Designing a minibinder against ribonuclease VapC

A glycine sits in one of the helices at this site on ribonuclease VapC, leaving a spot with no side chain among small hydrophobic residues and several arginines. The binder facing it is a helical miniprotein of 77 residues. All structures and binding outcomes here are predictions from a modeled interface, and none is measured.

Target sequence: MIVIVADTSALLASVDESHPAMEASRSVLEHAGLIVLSPLVLAEADHLLRRIAGAAVRQEFLDGIVEETRRGRVKLPEITGDVMAASRGVMRRYGALDLDLADAVNVVLASEFRTDAVLTFDRRDFRSIRPLTAHKTFRILPDDM

Starting binder: SEEEELARMEEYLELGEALIEKLEKFGEENGKEEEAQDIIALHQWAAEHAEDAEELKLAYEDFVEQVEDLVEEVEAQ

Computed backbone of the complex, before any changes:
């Protein structure tokens, strides 16, 4: 069983039947014991789905999140002031990467939930960032499967 | 032993606190308060969530590196 932190790009691929990584991304989500879903990622995913998909796909996605939260498979963690302050520190430490806030928050949440596993297509950034725990590197899923 | 592990953890926590005080002063003296705050916040997060002495050691080493980088930045100007 695995705890993963979900990033927007791979999460969206999991609901796009035409995406070449759809099956791999969905497999990661289906086999995870716990999916850590930042409210920032959720808001971004909803925003993008509103623009690029039909209402049915968007509704099905949001209904799925609600159901998986009820089942205890998805966790929507609180983004506290301390998480935000640490995230600013991550952004400063990796200033050359020009991380957006959602990426930095995901680095901090990975630390909070004691996981090195991130579901994302942003290989270059997450290969460059060292986890805040004793983990040596991030596992970038589905690529590192 | 557990006693040796706790003593090592306390040592790294004390080293971290001492460095925080020095970095705060350095930041004030050099107009780098925001940079210092970001470095401290990340260290405090990592130290608070560390589960053993090895993680505290890694957190402290990362903290030292970031402080050294900031000092070098200031001295290059």

The glycine is target G89. The binder's second helix runs across it, while the following loop and third helix reach target R93, R114 and the loop from R130 to A134. Every change is in the binder. Each variant is made from and compared with the reference, meaning the best design so far.

The first variant combines L42F and H43N in the second helix. L42 rests against target G89, V90 and L132, while H43 has no consistent contact. The pair scores far below the reference, and the model cannot place the binder reliably. A phenyl ring may be too bulky for the space leucine occupies, though H43N could contribute. The starting design stays.

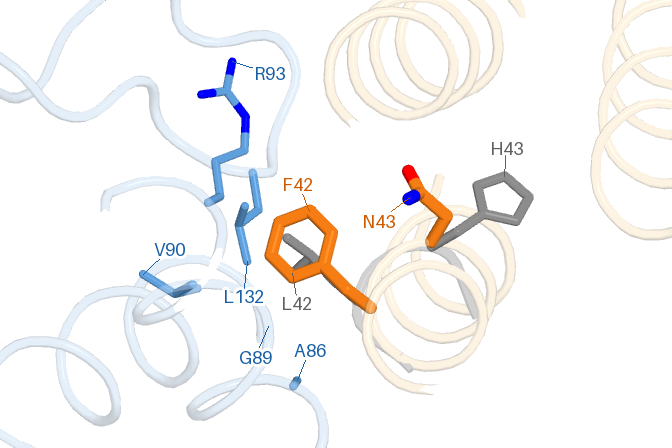
L42F and H43N near target G89, V90 and L132, with old side chains in gray, new ones in orange and target residues in blue. The close-ups each come from a single predicted structure, whose polar contacts are dashed; some don't hold up in repeat predictions, and the text doesn't count them.

Next come D38Y and E51P. D38, in the second helix, lies against target R88 and forms a salt bridge with R92; E51, in the loop, pairs with target R114. Predicted affinity is much lower, and no dependable bound arrangement emerges. Removing two acids that face arginines is a plausible cause, and proline may also distort the loop.

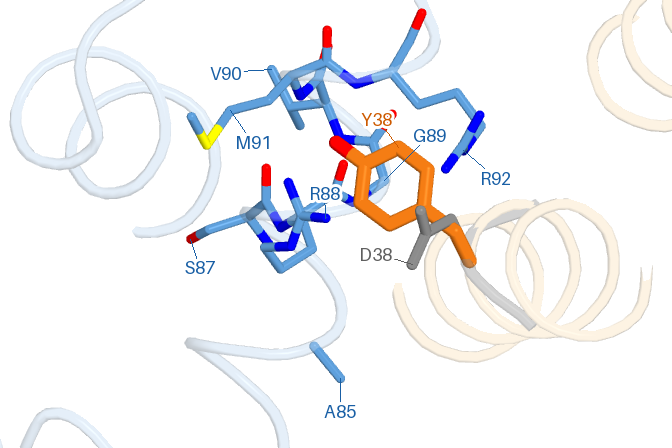
D38Y, overlaid on the earlier design's pose, near target R88, G89 and R92.

A46M and E72K alter a second-helix alanine that only grazes target L132 and a third-helix glutamate with no regular partner. This variant scores above the reference and replaces it, so both changes carry forward. M46 now nestles against L132, while K72 still makes no lasting contact. Added hydrophobic packing is the likelier explanation, although the two changes are not tested separately.

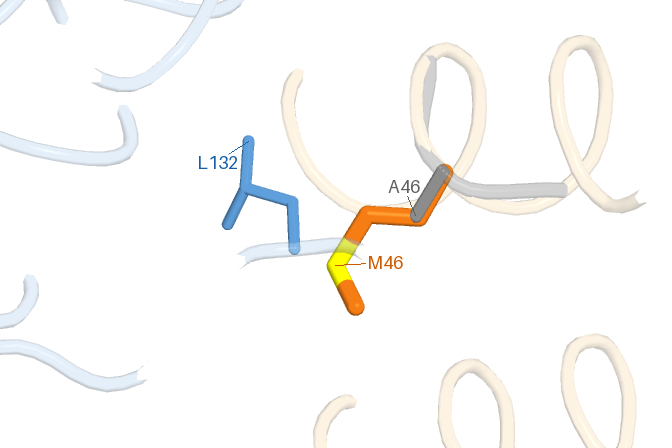
A46M beside target L132.

M46T and L58I change that methionine on target L132 and a third-helix leucine touching target A134. They are predicted to be tolerated, with no real gain, and the reference stays. I58 keeps the A134 contact, T46 hardly reaches L132, and binder D38 picks up contact with target R88. Close packing at position 46 therefore seems dispensable, at least in this combination.

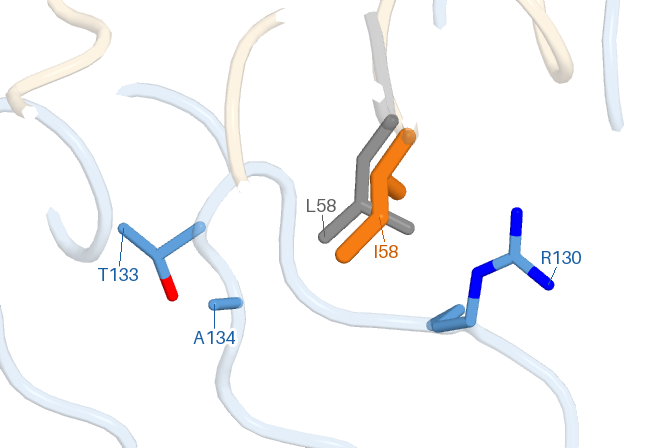
L58I near target R130, T133 and A134.

W45Y comes with E51L. W45, in the second helix, spreads over target D82, V83, A86, V108 and E112 and hydrogen bonds to S111, while E51 pairs with target R114. The combination is computed to be strongly unfavorable. Y45 retains only A86 and V108, L51 touches R114 without a salt bridge, and binder E55 slips off target T133. Both the smaller ring and the missing charge probably matter.

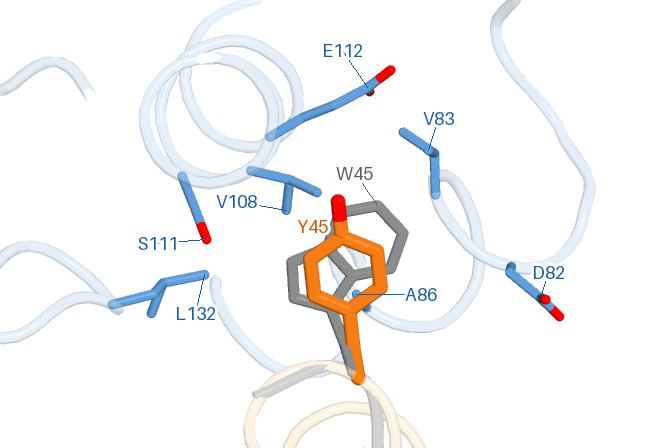
W45Y among target D82, V83, A86, V108, S111 and E112.

E34A and E35G remove neighboring second-helix glutamates, of which E34 skims target R92 and E35 leans on it. Predicted affinity is about the same, and neither change is kept. A34 has no stable contact and G35 scarcely meets R92, but binder E73 gains a salt bridge to that arginine. Another acid may be making up for the lost pair.

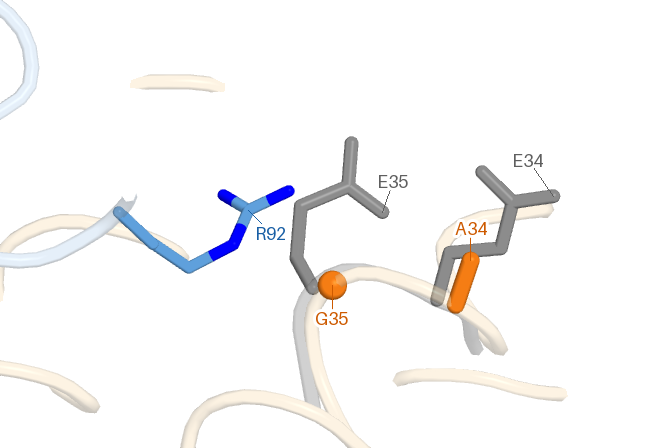
E35G and E34A beside target R92.

With W45I and E51D, the changes fall on the tryptophan bonded to target S111 and the glutamate paired with target R114. The variant scores far below the reference, and its position on the target is uncertain. Isoleucine has neither the broad face nor the ring NH of tryptophan, which could explain the loss. Aspartate keeps the charge, but its shorter reach might also hurt.

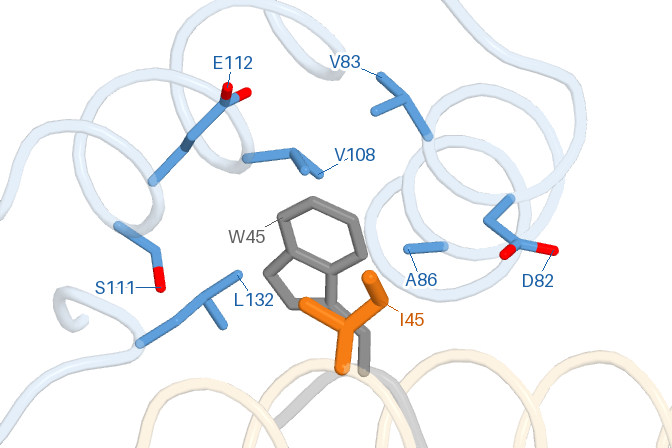
W45I near target V83, A86, V108 and S111.

E5D and Q66S shorten a first-helix residue with no persistent target contact and a third-helix glutamine lying against target R93. The result is computed to be neutral, leaving the reference in place. S66 only brushes R93, and binder E65 loses its salt bridge to the same arginine. These contacts appear to contribute little here.

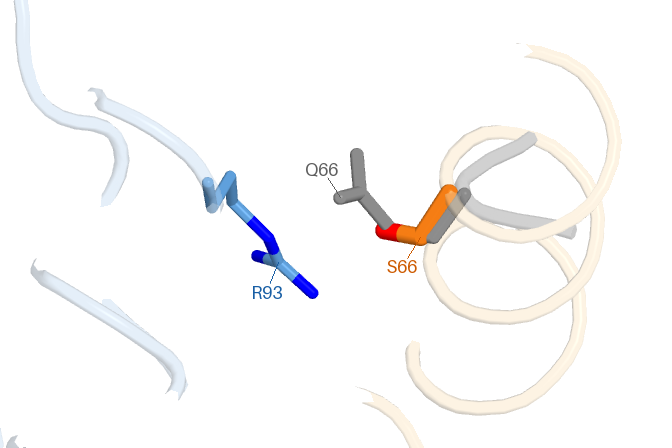
Q66S beside target R93.

E34D and E35W return to the glutamates that respectively graze and rest on target R92. This pair scores about level with the reference and is not adopted. D34 remains in marginal contact, W35 lies against R92, and the bridge from binder E65 to target R93 is lost. Since position 35 accepts both glycine and tryptophan, it probably sits on a forgiving edge of the interface.

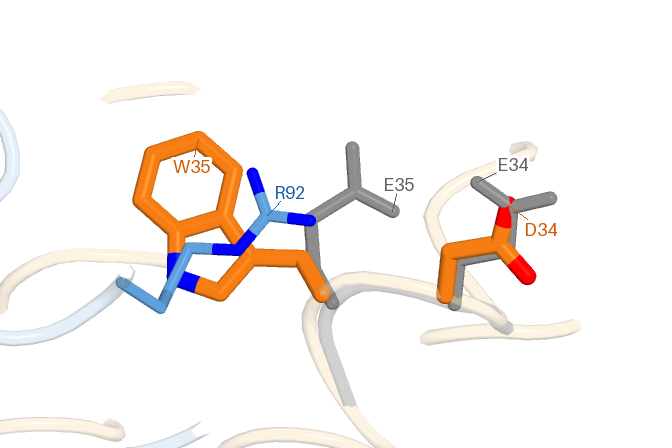
E35W and E34D beside target R92.

W45Q and Q66R replace the tryptophan covering target A86 and V108 and the glutamine on target R93. Together they are predicted to be severely damaging, with no trustworthy model of the complex. Glutamine at 45 can donate a hydrogen bond but offers little nonpolar surface, which may be the problem. An arginine placed near R93 could add repulsion.

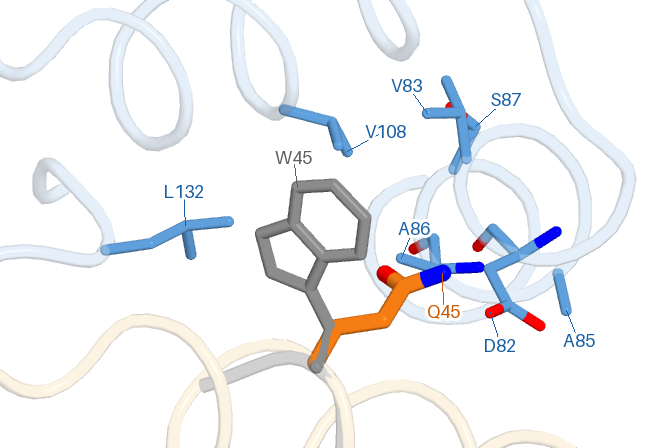
W45Q, overlaid on the earlier design's pose, near target D82, V83, A86 and V108.

A41W and W45T in effect move the tryptophan back one helical turn. In the reference, A41 touches target A85 and W45 fills the patch around target A86 and V108. Predicted affinity is far lower, and the binder finds no convincing placement. Threonine is probably too small for that patch, and a large ring at 41 may crowd the target helix.

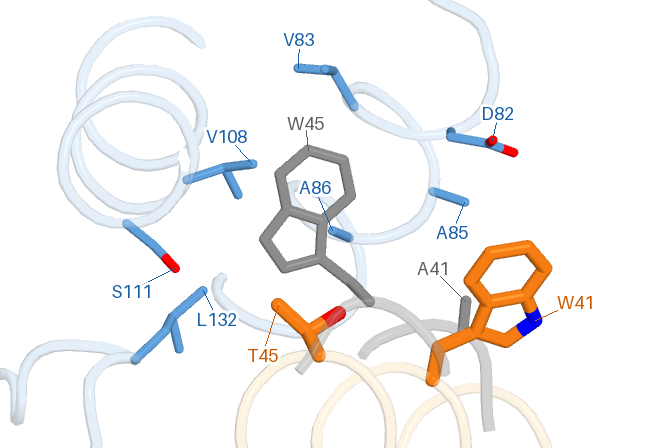
W45T and A41W near target A85, A86, V108 and S111.

L42T and E51L act on the leucine over target G89, V90 and L132 and on the salt bridge to target R114. They are computed to be highly unfavorable. T42 hydrogen bonds to the backbone of target A86 and still meets L132, but leaves G89 and V90. L51 touches R114 without pairing charges, and binder E55 loses its hold on target T133 and A134. The new hydrogen bond apparently cannot repay these losses.

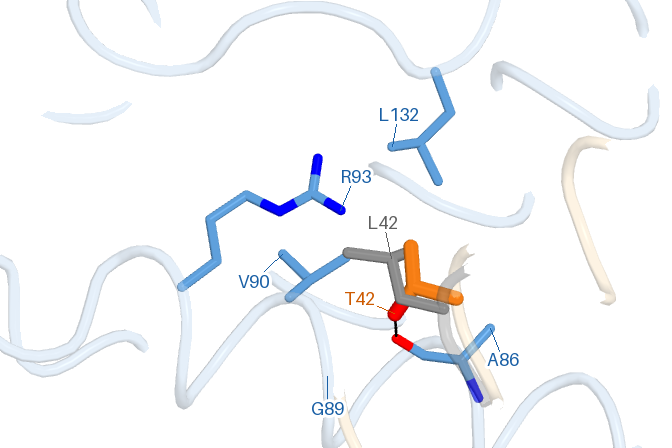
L42T among target A86, G89, V90 and L132.

D62M and Q66S both lie in the third helix, where D62 forms salt bridges with target R93 and R130 and Q66 rests on R93. The pair is predicted to be advantageous and joins M46 and K72 in the new reference. M62 lies along R93 and makes a backbone hydrogen bond with it, S66 just grazes R93, and binder L58 gains contact with target R130.

Q66S made little difference alongside E5D, which points toward D62M without isolating it. Arginine has a hydrocarbon stem beneath its charged tip, and covering that stem may be worth more here than salt bridges that compete with water.

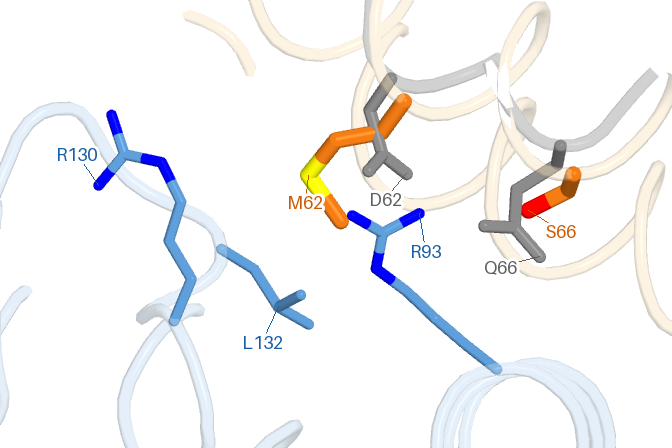
D62M and Q66S near target R93, R130 and L132.

W45F and M62D change the tryptophan bonded to target S111 and the methionine along target R93. The variant scores far below the reference. D62 recovers its bridges to target R93 and R130, while F45, like tyrosine, reaches only target A86 and V108. Reverting position 62 may cost something, but the reduced coverage at 45 suggests that a single aromatic ring is not enough.

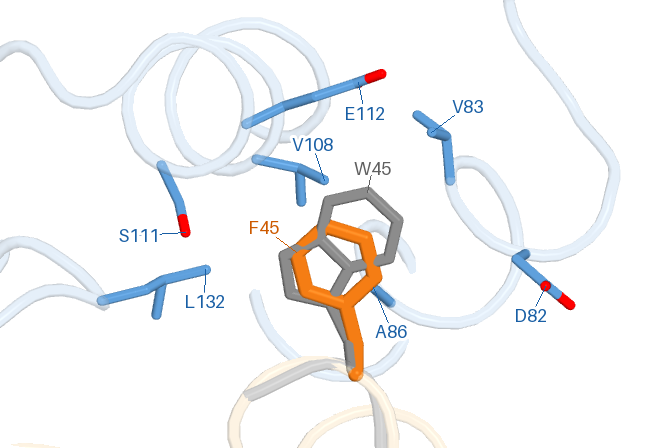
W45F among target D82, V83, A86, V108, S111 and E112.

M46V and M62D replace the methionines on target L132 and R93, respectively. Predicted affinity is lower. V46 still meets L132 and D62 again makes its salt bridges, but binder L58 shifts from target R130 to A134 and binder E65 loses its bridge to R93. Binder L42 adds contacts with target A86 and R93.

The result fits a preference for methionine at 62, although valine may share responsibility. Because this drop is smaller than the previous one, it also suggests that W45F carries a substantial cost of its own.

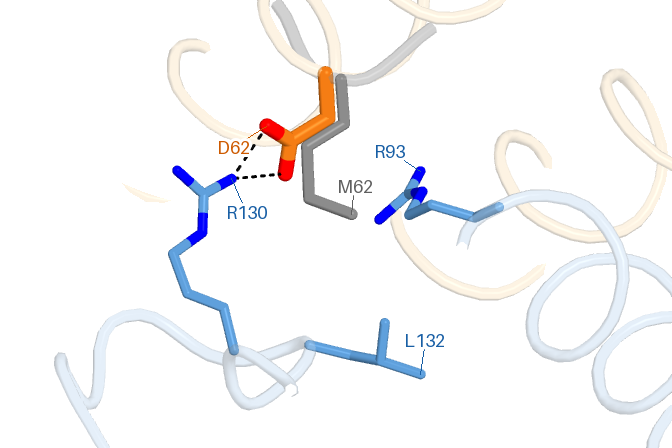
M62D near target R93, R130 and L132.

D38H and L42Y put rings in place of the aspartate against target R88 and R92 and the leucine over target G89. This is predicted to be very damaging. H38 keeps R88 but loses R92 and the salt bridge. Y42 touches target G89, V90 and L132 and also reaches R93, so wider contact need not mean a better fit. The lost charge, an awkwardly seated tyrosine, or both could be responsible.

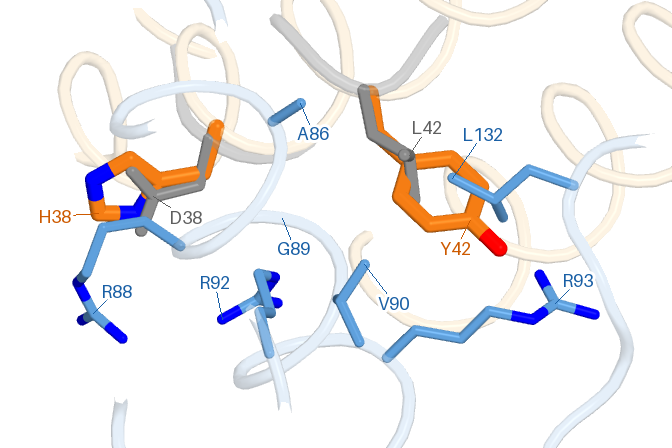
L42Y and D38H near target R88, G89, V90, R92, R93 and L132.

L42I and S66Q exchange the leucine on target G89, V90 and L132 for its isomer and restore glutamine where serine skims target R93. The variant scores far below the reference. I42 retains only G89, and binder E55 loses target T133 and A134. Q66 regains R93, and binder E35, D38 and M62 add interactions with target R92, G89 and R130, respectively. Since glutamine at 66 was acceptable earlier, the likelier cause is isoleucine, whose branch near the backbone may shift how the binder sits.

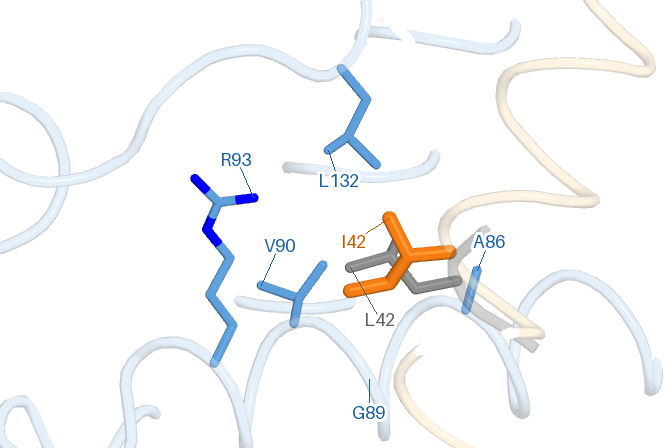
L42I among target A86, G89, V90 and L132.

The best design overall carries A46M, D62M, Q66S and E72K. Its predicted affinity is higher than that of the starting binder, and its interface is modeled with confidence.

Final binder: SEEEELARMEEYLELGEALIEKLEKFGEENGKEEEAQDIIALHQWMAEHAEDAEELKLAYEMFVESVEDLVKEVEAQ

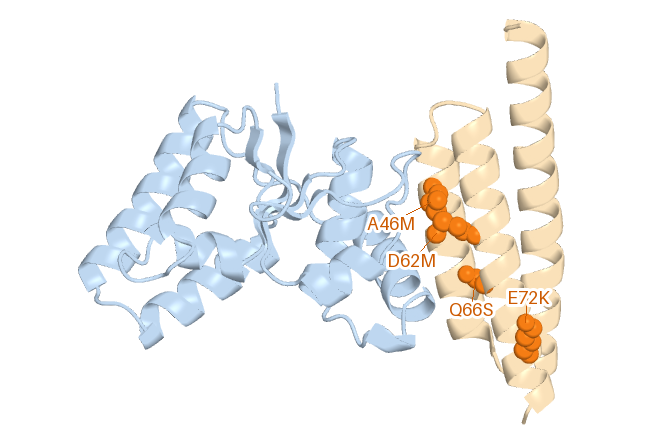
The whole final complex, with the target in pale blue, the binder in pale orange and side chains that differ from the start as orange spheres.

For this target, the predictions favor an interface built around binder L42 and W45. Leucine suits the surface at target G89, V90 and L132, while tryptophan spans the patch around target A86 and V108 and hydrogen bonds to S111. Every variant replacing either scores far lower, even with similar side chains, though each also carries a second change.

Around that core, the predictions favor keeping acids at binder 38, facing target R92, and at binder 51 and 55, facing target R114. That evidence is less direct, since 38 and 51 never change alone and 55 never changes. An acid is not the preferred partner for every arginine: the best design lays methionine 62 along target R93, with another at 46 against target L132. Binder positions 34, 35 and 66 look more permissive. The changes to avoid are smaller side chains at 45 and aromatic, polar or beta-branched ones at 42, and more tentatively, bulk at 41 and loss of charge at 38 or 51.